Fitting a nanobody to an electron transfer flavoprotein domain

This site posed a problem of mixed chemistry: greasy leucines, prolines and a tryptophan, which favor burial, lay among acidic and polar groups that need water or a hydrogen-bonding partner. They belonged to an electron transfer flavoprotein alpha subunit C-terminal domain-containing protein from Chloroflexota.

Target sequence: MEEHVQEDIGALELAQAQVVIGVGMGIGGADSLPQIQEMAQSINASLATTRNVIHEGWLPVQLQVGISGRSITPKVYLAVGIRGAFNHTVGIQKVGVILAINQNRRHAIFKAADFGIVGDWHTFLPPLIEALKPVLAESI

Starting nanobody: EVQLVESGGGLVQAGGSLRLFCAASGFTFKGYAMAWLRQAPGKRREWVALIYPVGIAEYADSVKDRFTISRDNAKNTVSLQMNSLKPEDTAIYFCARRPRRGYDLWGQGTQVTVSS

Predicted structure:
Amino acid sequence: MEEHVQEDIGALELAQAQVVIGVGMGIGGADSLPQIQEMAQSINASLATTRNVIHEGWLPVQLQVGISGRSITPKVYLAVGIRGAFNHTVGIQKVGVILAINQNRRHAIFKAADFGIVGDWHTFLPPLIEALKPVLAESI
Amino acid sequence: EVQLVESGGGLVQAGGSLRLFCAASGFTFKGYAMAWLRQAPGKRREWVALIYPVGIAEYADSVKDRFTISRDNAKNTVSLQMNSLKPEDTAIYFCARRPRRGYDLWGQGTQVTVSS
Repeated sequence: MEEHVQEDIGALELAQAQVVIGVGMGIGGADSLPQIQEMAQSINASLATTRNVIHEGWLPVQLQVGISGRSITPKVYLAVGIRGAFNHTVGIQKVGVILAINQNRRHAIFKAADFGIVGDWHTFLPPLIEALKPVLAESI
Repeated sequence: EVQLVESGGGLVQAGGSLRLFCAASGFTFKGYAMAWLRQAPGKRREWVALIYPVGIAEYADSVKDRFTISRDNAKNTVSLQMNSLKPEDTAIYFCARRPRRGYDLWGQGTQVTVSS
């Protein structure tokens, strides 16, 4: 039996991650992903995503969180541009702290989040990442 | 103009190494997954490797652990490092852009020939 060859490094890193940045369709396009990945790397965070992002082909399926993907238990989950539908949030029920950035104050992600920013991630994510660095260094 | 141009192909002995390059122009390169495919004489074109905008890679079983795909979003290039080459790796190698599904832009290909 020939095994389907896929590097599992991203999937293993996500399963073990203490800080996760989840990205949804609300980030505006796949061309935003390299910048978000660079910010994630700066705080040793792994990426996760939603079913719709997978369907758009922006990220590999191993990063999907939710009912059709995996469940994760990081200490911090930062949801960027994620609506927070039940199919996604079922995968983050055991997360320590959920932070959310989303432009639509009515999205369900704000009901799941412990802290939220209603606004554009281009404006708010970079300074949030910088603010998190010293806090995460003390805890991790 | 929207195009992909491969280079770096050639003749190499079995067990050797070769690095292919693909230069992209005319579109927002950093927003696309990019792929290498290959076609041996008399065979159908087969997928070799894929790289997402964030640099995560996937490989066909036949090349896993021997080939490495990478991208440089600043230079709009994709490369394929091919190590431990075998005669069955002989093919024309194509760079391709992958939007949602399938491939909508192809290069002309570069020949790789692996001899004993």

All structures and outcomes here were computed, and none was tested experimentally. Numbering runs sequentially along each chain, without an antibody scheme. Each variant was built on, and compared with, the best design so far, called the parent.

Mutating the nanobody's Tyr52 to Asn, in CDR2, scored far below the parent. The tyrosine had rested against the target's Trp58, Leu59 and Pro60, and without it no reliable binding pose emerged. A small amide probably could not cover that nonpolar surface.

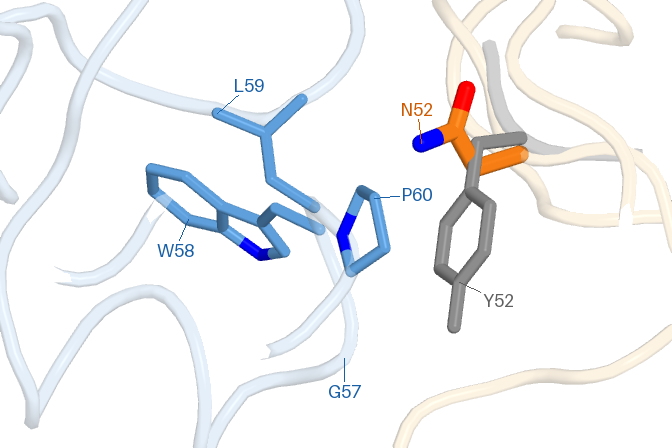
Tyr52 to Asn, overlaid on the parent's pose near target Gly57 to Pro60, with the old side chain gray, the new orange and the target blue. Only one of the repeated predictions is pictured each time, with dashes for its possible hydrogen bonds; a bond that most other predictions lack is treated as absent in the text.

Next door, Pro53 to Ile also ranked far worse. Proline had packed against the target's Pro34, while the variant could not be placed with confidence. Isoleucine may have been too bulky, or the loop may have needed proline's rigidity.

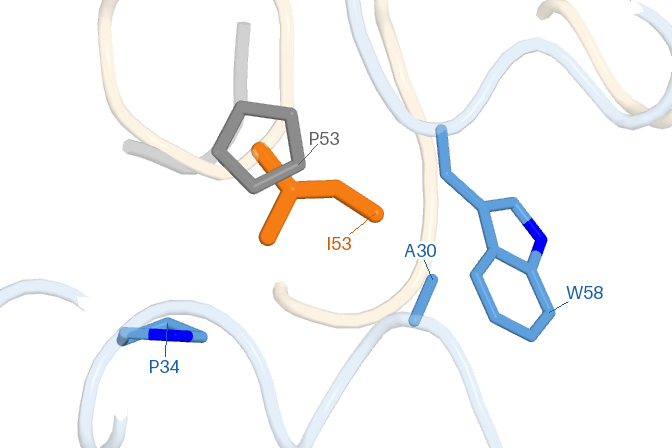
Pro53 to Ile near target Ala30, Pro34 and Trp58.

Lys30 to Ser, Val54 to Thr and Arg101 to Lys together had a negative predicted effect. In CDR1, serine only grazed the target's Asp31, where lysine had packed. The more polar threonine kept target Leu33 and Gln37 but lost Leu59, and position 101 made no lasting contact either way. Either loss could have mattered.

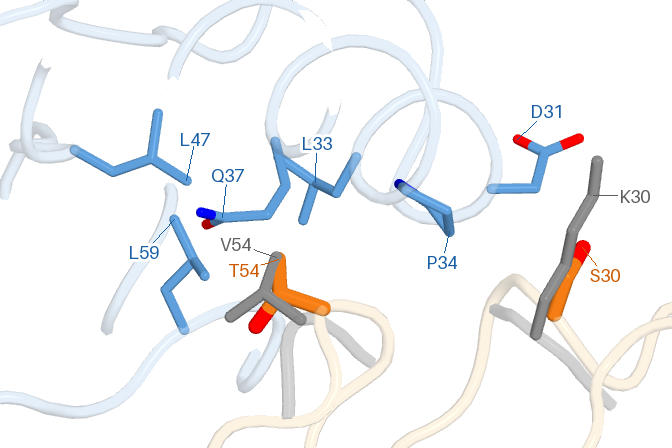
Val54 to Thr and Lys30 to Ser near target Asp31, Leu33, Gln37 and Leu59.

In CDR3, Arg100 to Asn was predicted to be deleterious. Asparagine still touched the target's Glu56 but, being uncharged, lost the salt bridge. The nanobody's Arg98 also lost its hydrogen bond to target Gly57, and a new contact between framework Lys64 and target Glu7 apparently did not compensate.

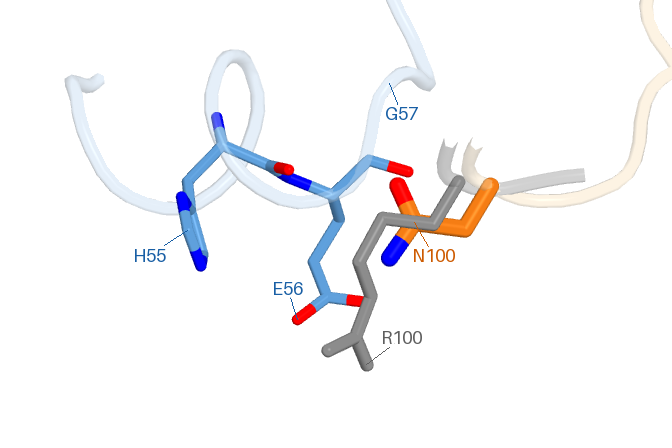
Arg100 to Asn beside target His55, Glu56 and Gly57.

Val54 to Tyr ranked much worse and gave no trustworthy pose. Valine had nestled among the target's Leu33, Gln37 and Leu59, a space probably too tight for an aromatic ring.

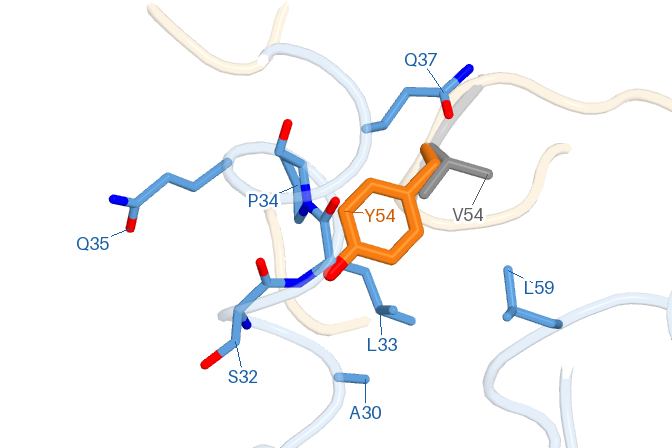
Val54 to Tyr, overlaid on the parent's pose near target Leu33, Gln37 and Leu59.

For Arg98 to Leu, the predicted effect was strongly negative, leaving the pose uncertain. Arginine had donated a hydrogen bond to the backbone of target Gly57, which a leucine side chain cannot do.

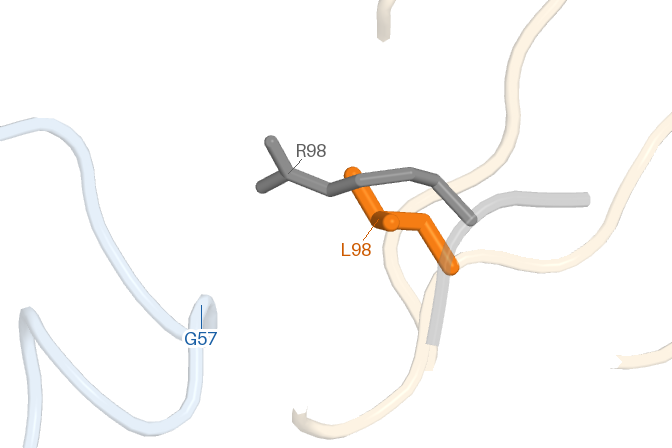
Arg98 to Leu near target Gly57.

Arg98 to Tyr likewise scored far below the parent, with no dependable pose. Tyrosine can donate a hydrogen bond, so arginine's reach, flexibility or charge may also have counted.

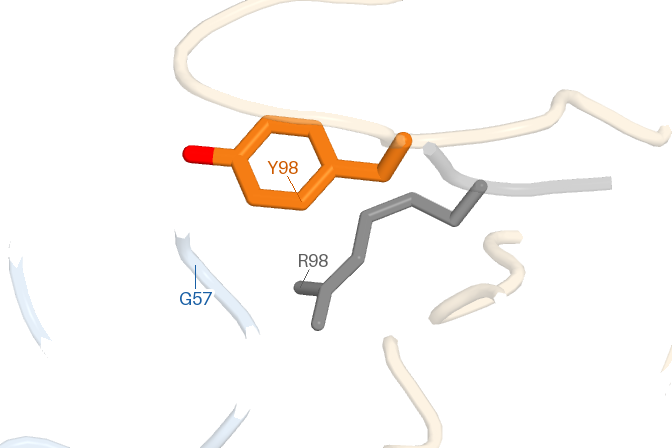
Arg98 to Tyr near target Gly57.

Pro53 to Ala ranked worse. Alanine still packed on target Pro34, so the contacts offered no clear explanation. That both smaller and larger replacements fell short suggested a role for proline's ring in shaping CDR2.

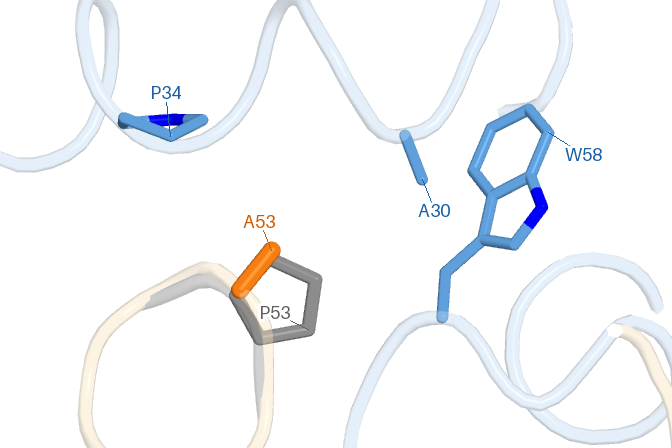
Pro53 to Ala near target Ala30, Pro34 and Trp58.

Combining Lys30 to Arg, Pro53 to Val and Val54 to Ile was predicted to be neutral, and the parent stayed. Arginine hydrogen-bonded to the backbone of target Asp31, valine traded target Pro34 for Leu33, and isoleucine additionally reached target Leu47. Meanwhile, the nanobody's Tyr52 lost target Trp58, so gains and losses may have cancelled.

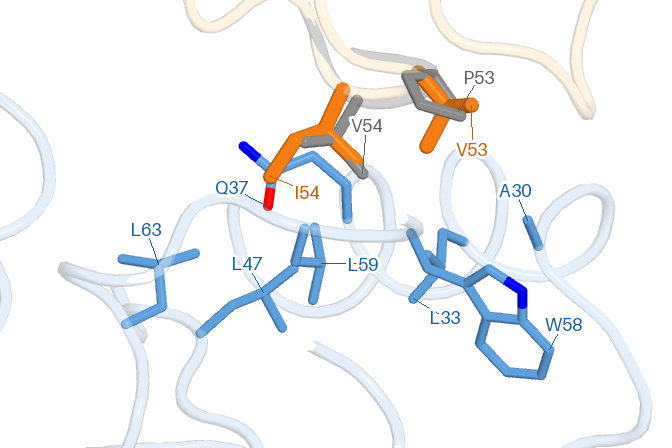
Val54 to Ile and Pro53 to Val near target Leu33, Leu47, Trp58 and Leu59.

Glu58 to Thr, in CDR2, was predicted to be highly deleterious and yielded no convincing pose. The glutamate had only brushed the target's Pro60 and Gln62, too little to explain the result.

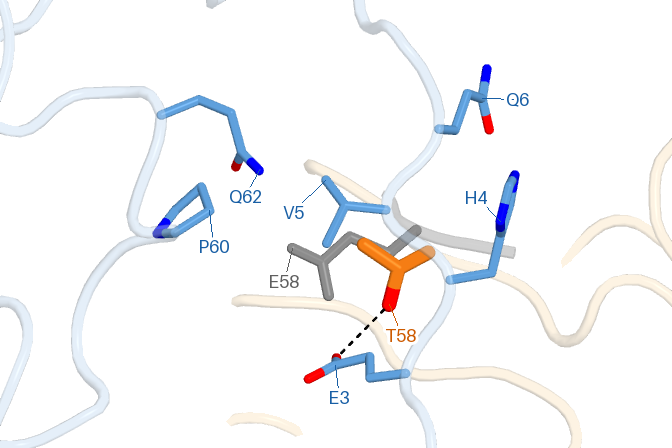
Glu58 to Thr near target Gln6, Pro60 and Gln62.

A variant with Gly31 to Asp, Ile56 to Leu and Tyr59 to Phe ranked far worse, its placement unresolved. Glycine had lain close to the target's Asp31, so an added acid may have been repelled. However, the isoleucine had packed on target Pro60 and the tyrosine on target Glu7, and no single mutation could be blamed.

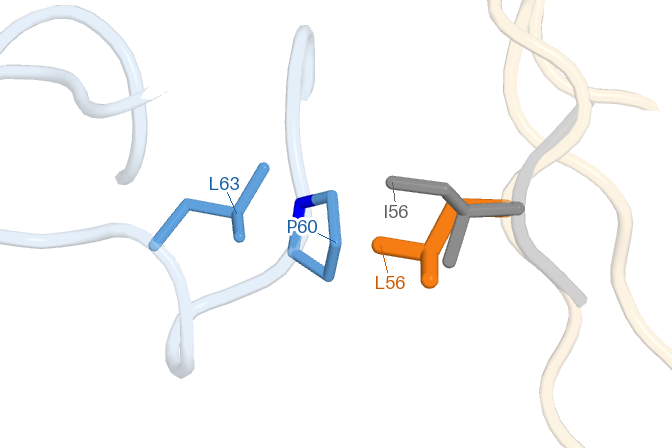
Ile56 to Leu, overlaid on the parent's pose near target Pro60 and Leu63.

Ala57 to Tyr scored below the parent. The ring packed against the target's Gln6, which alanine had only skimmed, but the nanobody's Pro53 lost target Pro34. The extra bulk may have nudged CDR2 out of position.

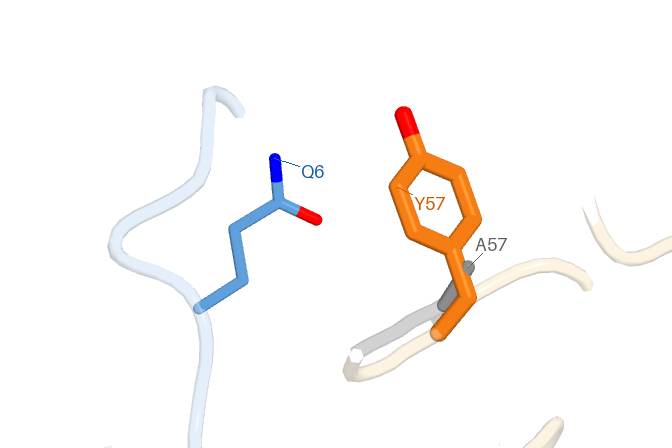
Ala57 to Tyr beside target Gln6.

The predicted effect of Tyr52 to Val, Tyr59 to Phe and Arg100 to Met was sharply negative, and no credible pose remained. The set removed the ring over target Trp58 to Pro60, a hydroxyl from the residue contacting target Glu7, and the charge paired with target Glu56. Their shares could not be separated.

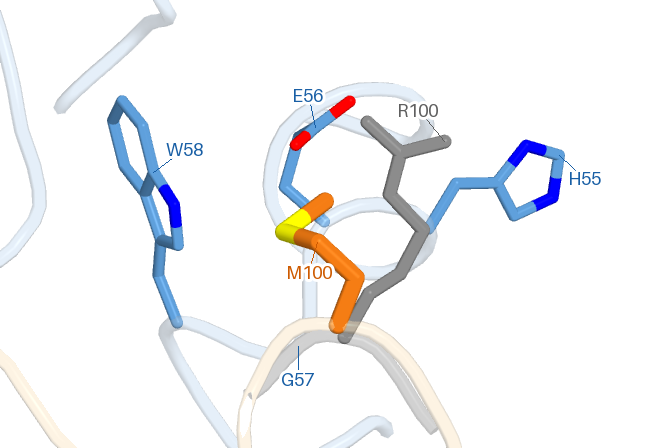
Arg100 to Met, overlaid on the parent's pose near target His55 to Trp58.

Gly31 to Lys with Tyr59 to Leu ranked far worse, again without a firm pose. Both charges had now fared badly at position 31, hinting at little room beside target Ala30 and Asp31. Yet both variants had also replaced Tyr59, which contacted target Glu7, so the cause stayed open.

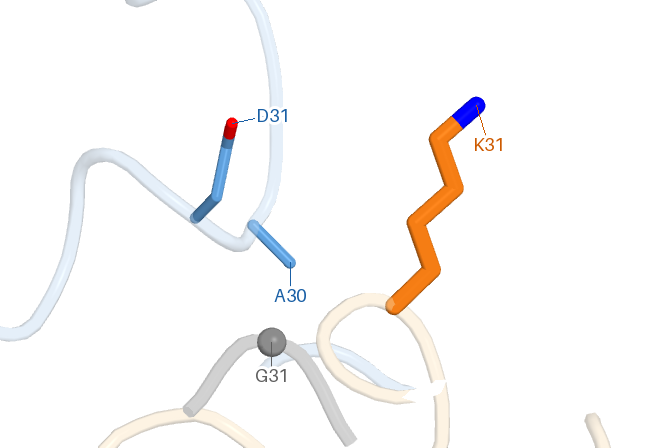
Gly31 to Lys near target Ala30 and Asp31.

Val54 to Ile on its own was predicted to be beneficial and became the parent. Isoleucine kept the target's Leu33, Gln37 and Leu59 and added Leu47. One extra carbon seemed to fill the hydrophobic space better, a gain that its companion mutations had presumably masked earlier.

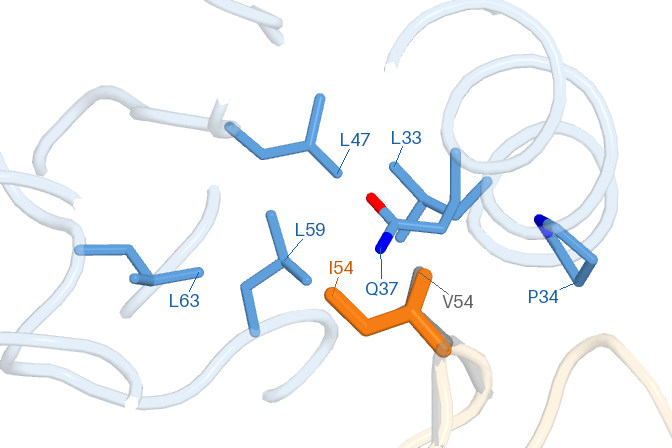
Val54 to Ile among target Leu33, Gln37, Leu47 and Leu59.

Pro53 to Val with Arg98 to Gln scored below this parent. Valine again swapped target Pro34 for Leu33, glutamine failed to keep the bond to target Gly57, and the nanobody's Thr28 lost its packing on target Asp31. Either mutation could have been responsible.

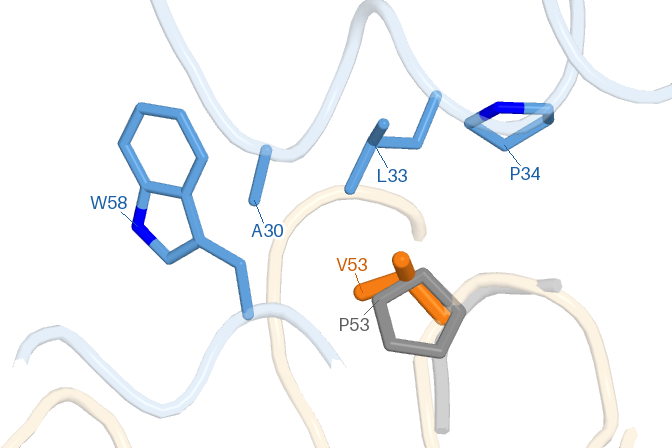
Pro53 to Val near target Leu33, Pro34 and Trp58.

Thr28 to Asn with Ile56 to Met ranked better, and both were carried forward. In CDR1, the asparagine amide hydrogen-bonded to the target's Asp31, where threonine had merely packed. The longer methionine extended from target Pro60 to Gln62 and Leu63. Either or both may have helped.

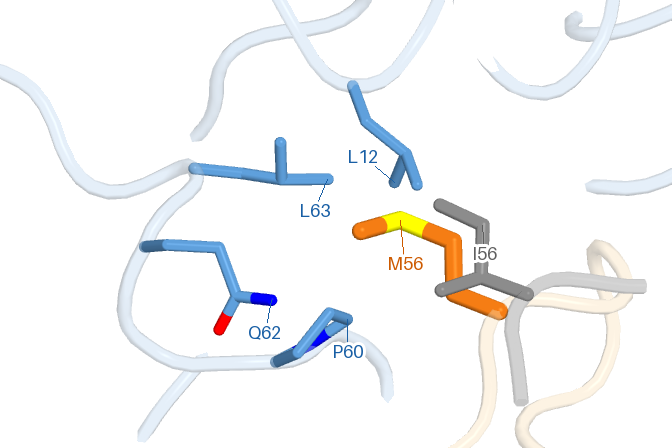
Ile56 to Met near target Pro60, Gln62 and Leu63.

Met56 to Ile, Arg101 to Tyr and Gly102 to Asp together scored above the parent and were kept. Position 56 fell back to touching only target Pro60. Where arginine had found no steady partner, Tyr101 packed on the target's Ile54, His55 and Gly57 and hydrogen-bonded to the backbone of that isoleucine. The nanobody's Arg100 gained a backbone-to-backbone hydrogen bond with target Glu56, while position 102 still had no stable contact. Tyr101 was the likeliest contributor, though it was never tested alone.

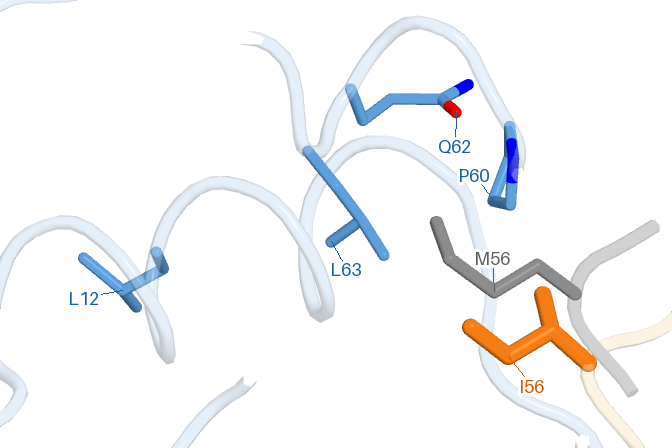
Met56 to Ile near target Pro60, Gln62 and Leu63.

That variant was the best overall, ranking far better than the start with a confidently predicted interface. Its net mutations were Thr28 to Asn, Val54 to Ile, Arg101 to Tyr and Gly102 to Asp.

Final nanobody: EVQLVESGGGLVQAGGSLRLFCAASGFNFKGYAMAWLRQAPGKRREWVALIYPIGIAEYADSVKDRFTISRDNAKNTVSLQMNSLKPEDTAIYFCARRPRYDYDLWGQGTQVTVSS

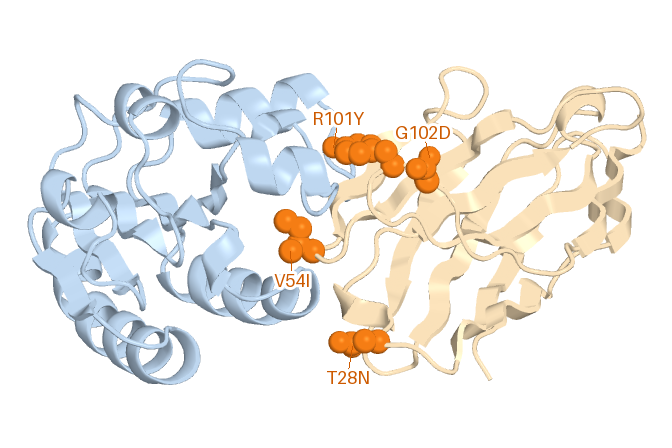
The final complex, with the target pale blue, the nanobody pale orange and side chains differing from the start as orange spheres.

For this target, the predictions favored a closely fitted hydrophobic CDR2: aromatic Tyr52 over target Trp58 to Pro60, rigid Pro53 against target Pro34, a medium aliphatic Ile54 by target Leu33 and Leu59, and isoleucine or methionine at 56 on target Pro60. Around that core they favored partners for the target's acids and backbone, with Arg100 pairing with Glu56 and, less certainly, Asn28 and Lys30 meeting Asp31 and Tyr101 lying along target Ile54 to Gly57.

They disfavored bulky rings at nanobody positions 54 and 57, a small residue at 52, and losing Pro53 or the charge at 100. Arg98 and Glu58 were best left alone, although neither was among the final design's main contacts, and the same applied more tentatively to Gly31 and Tyr59.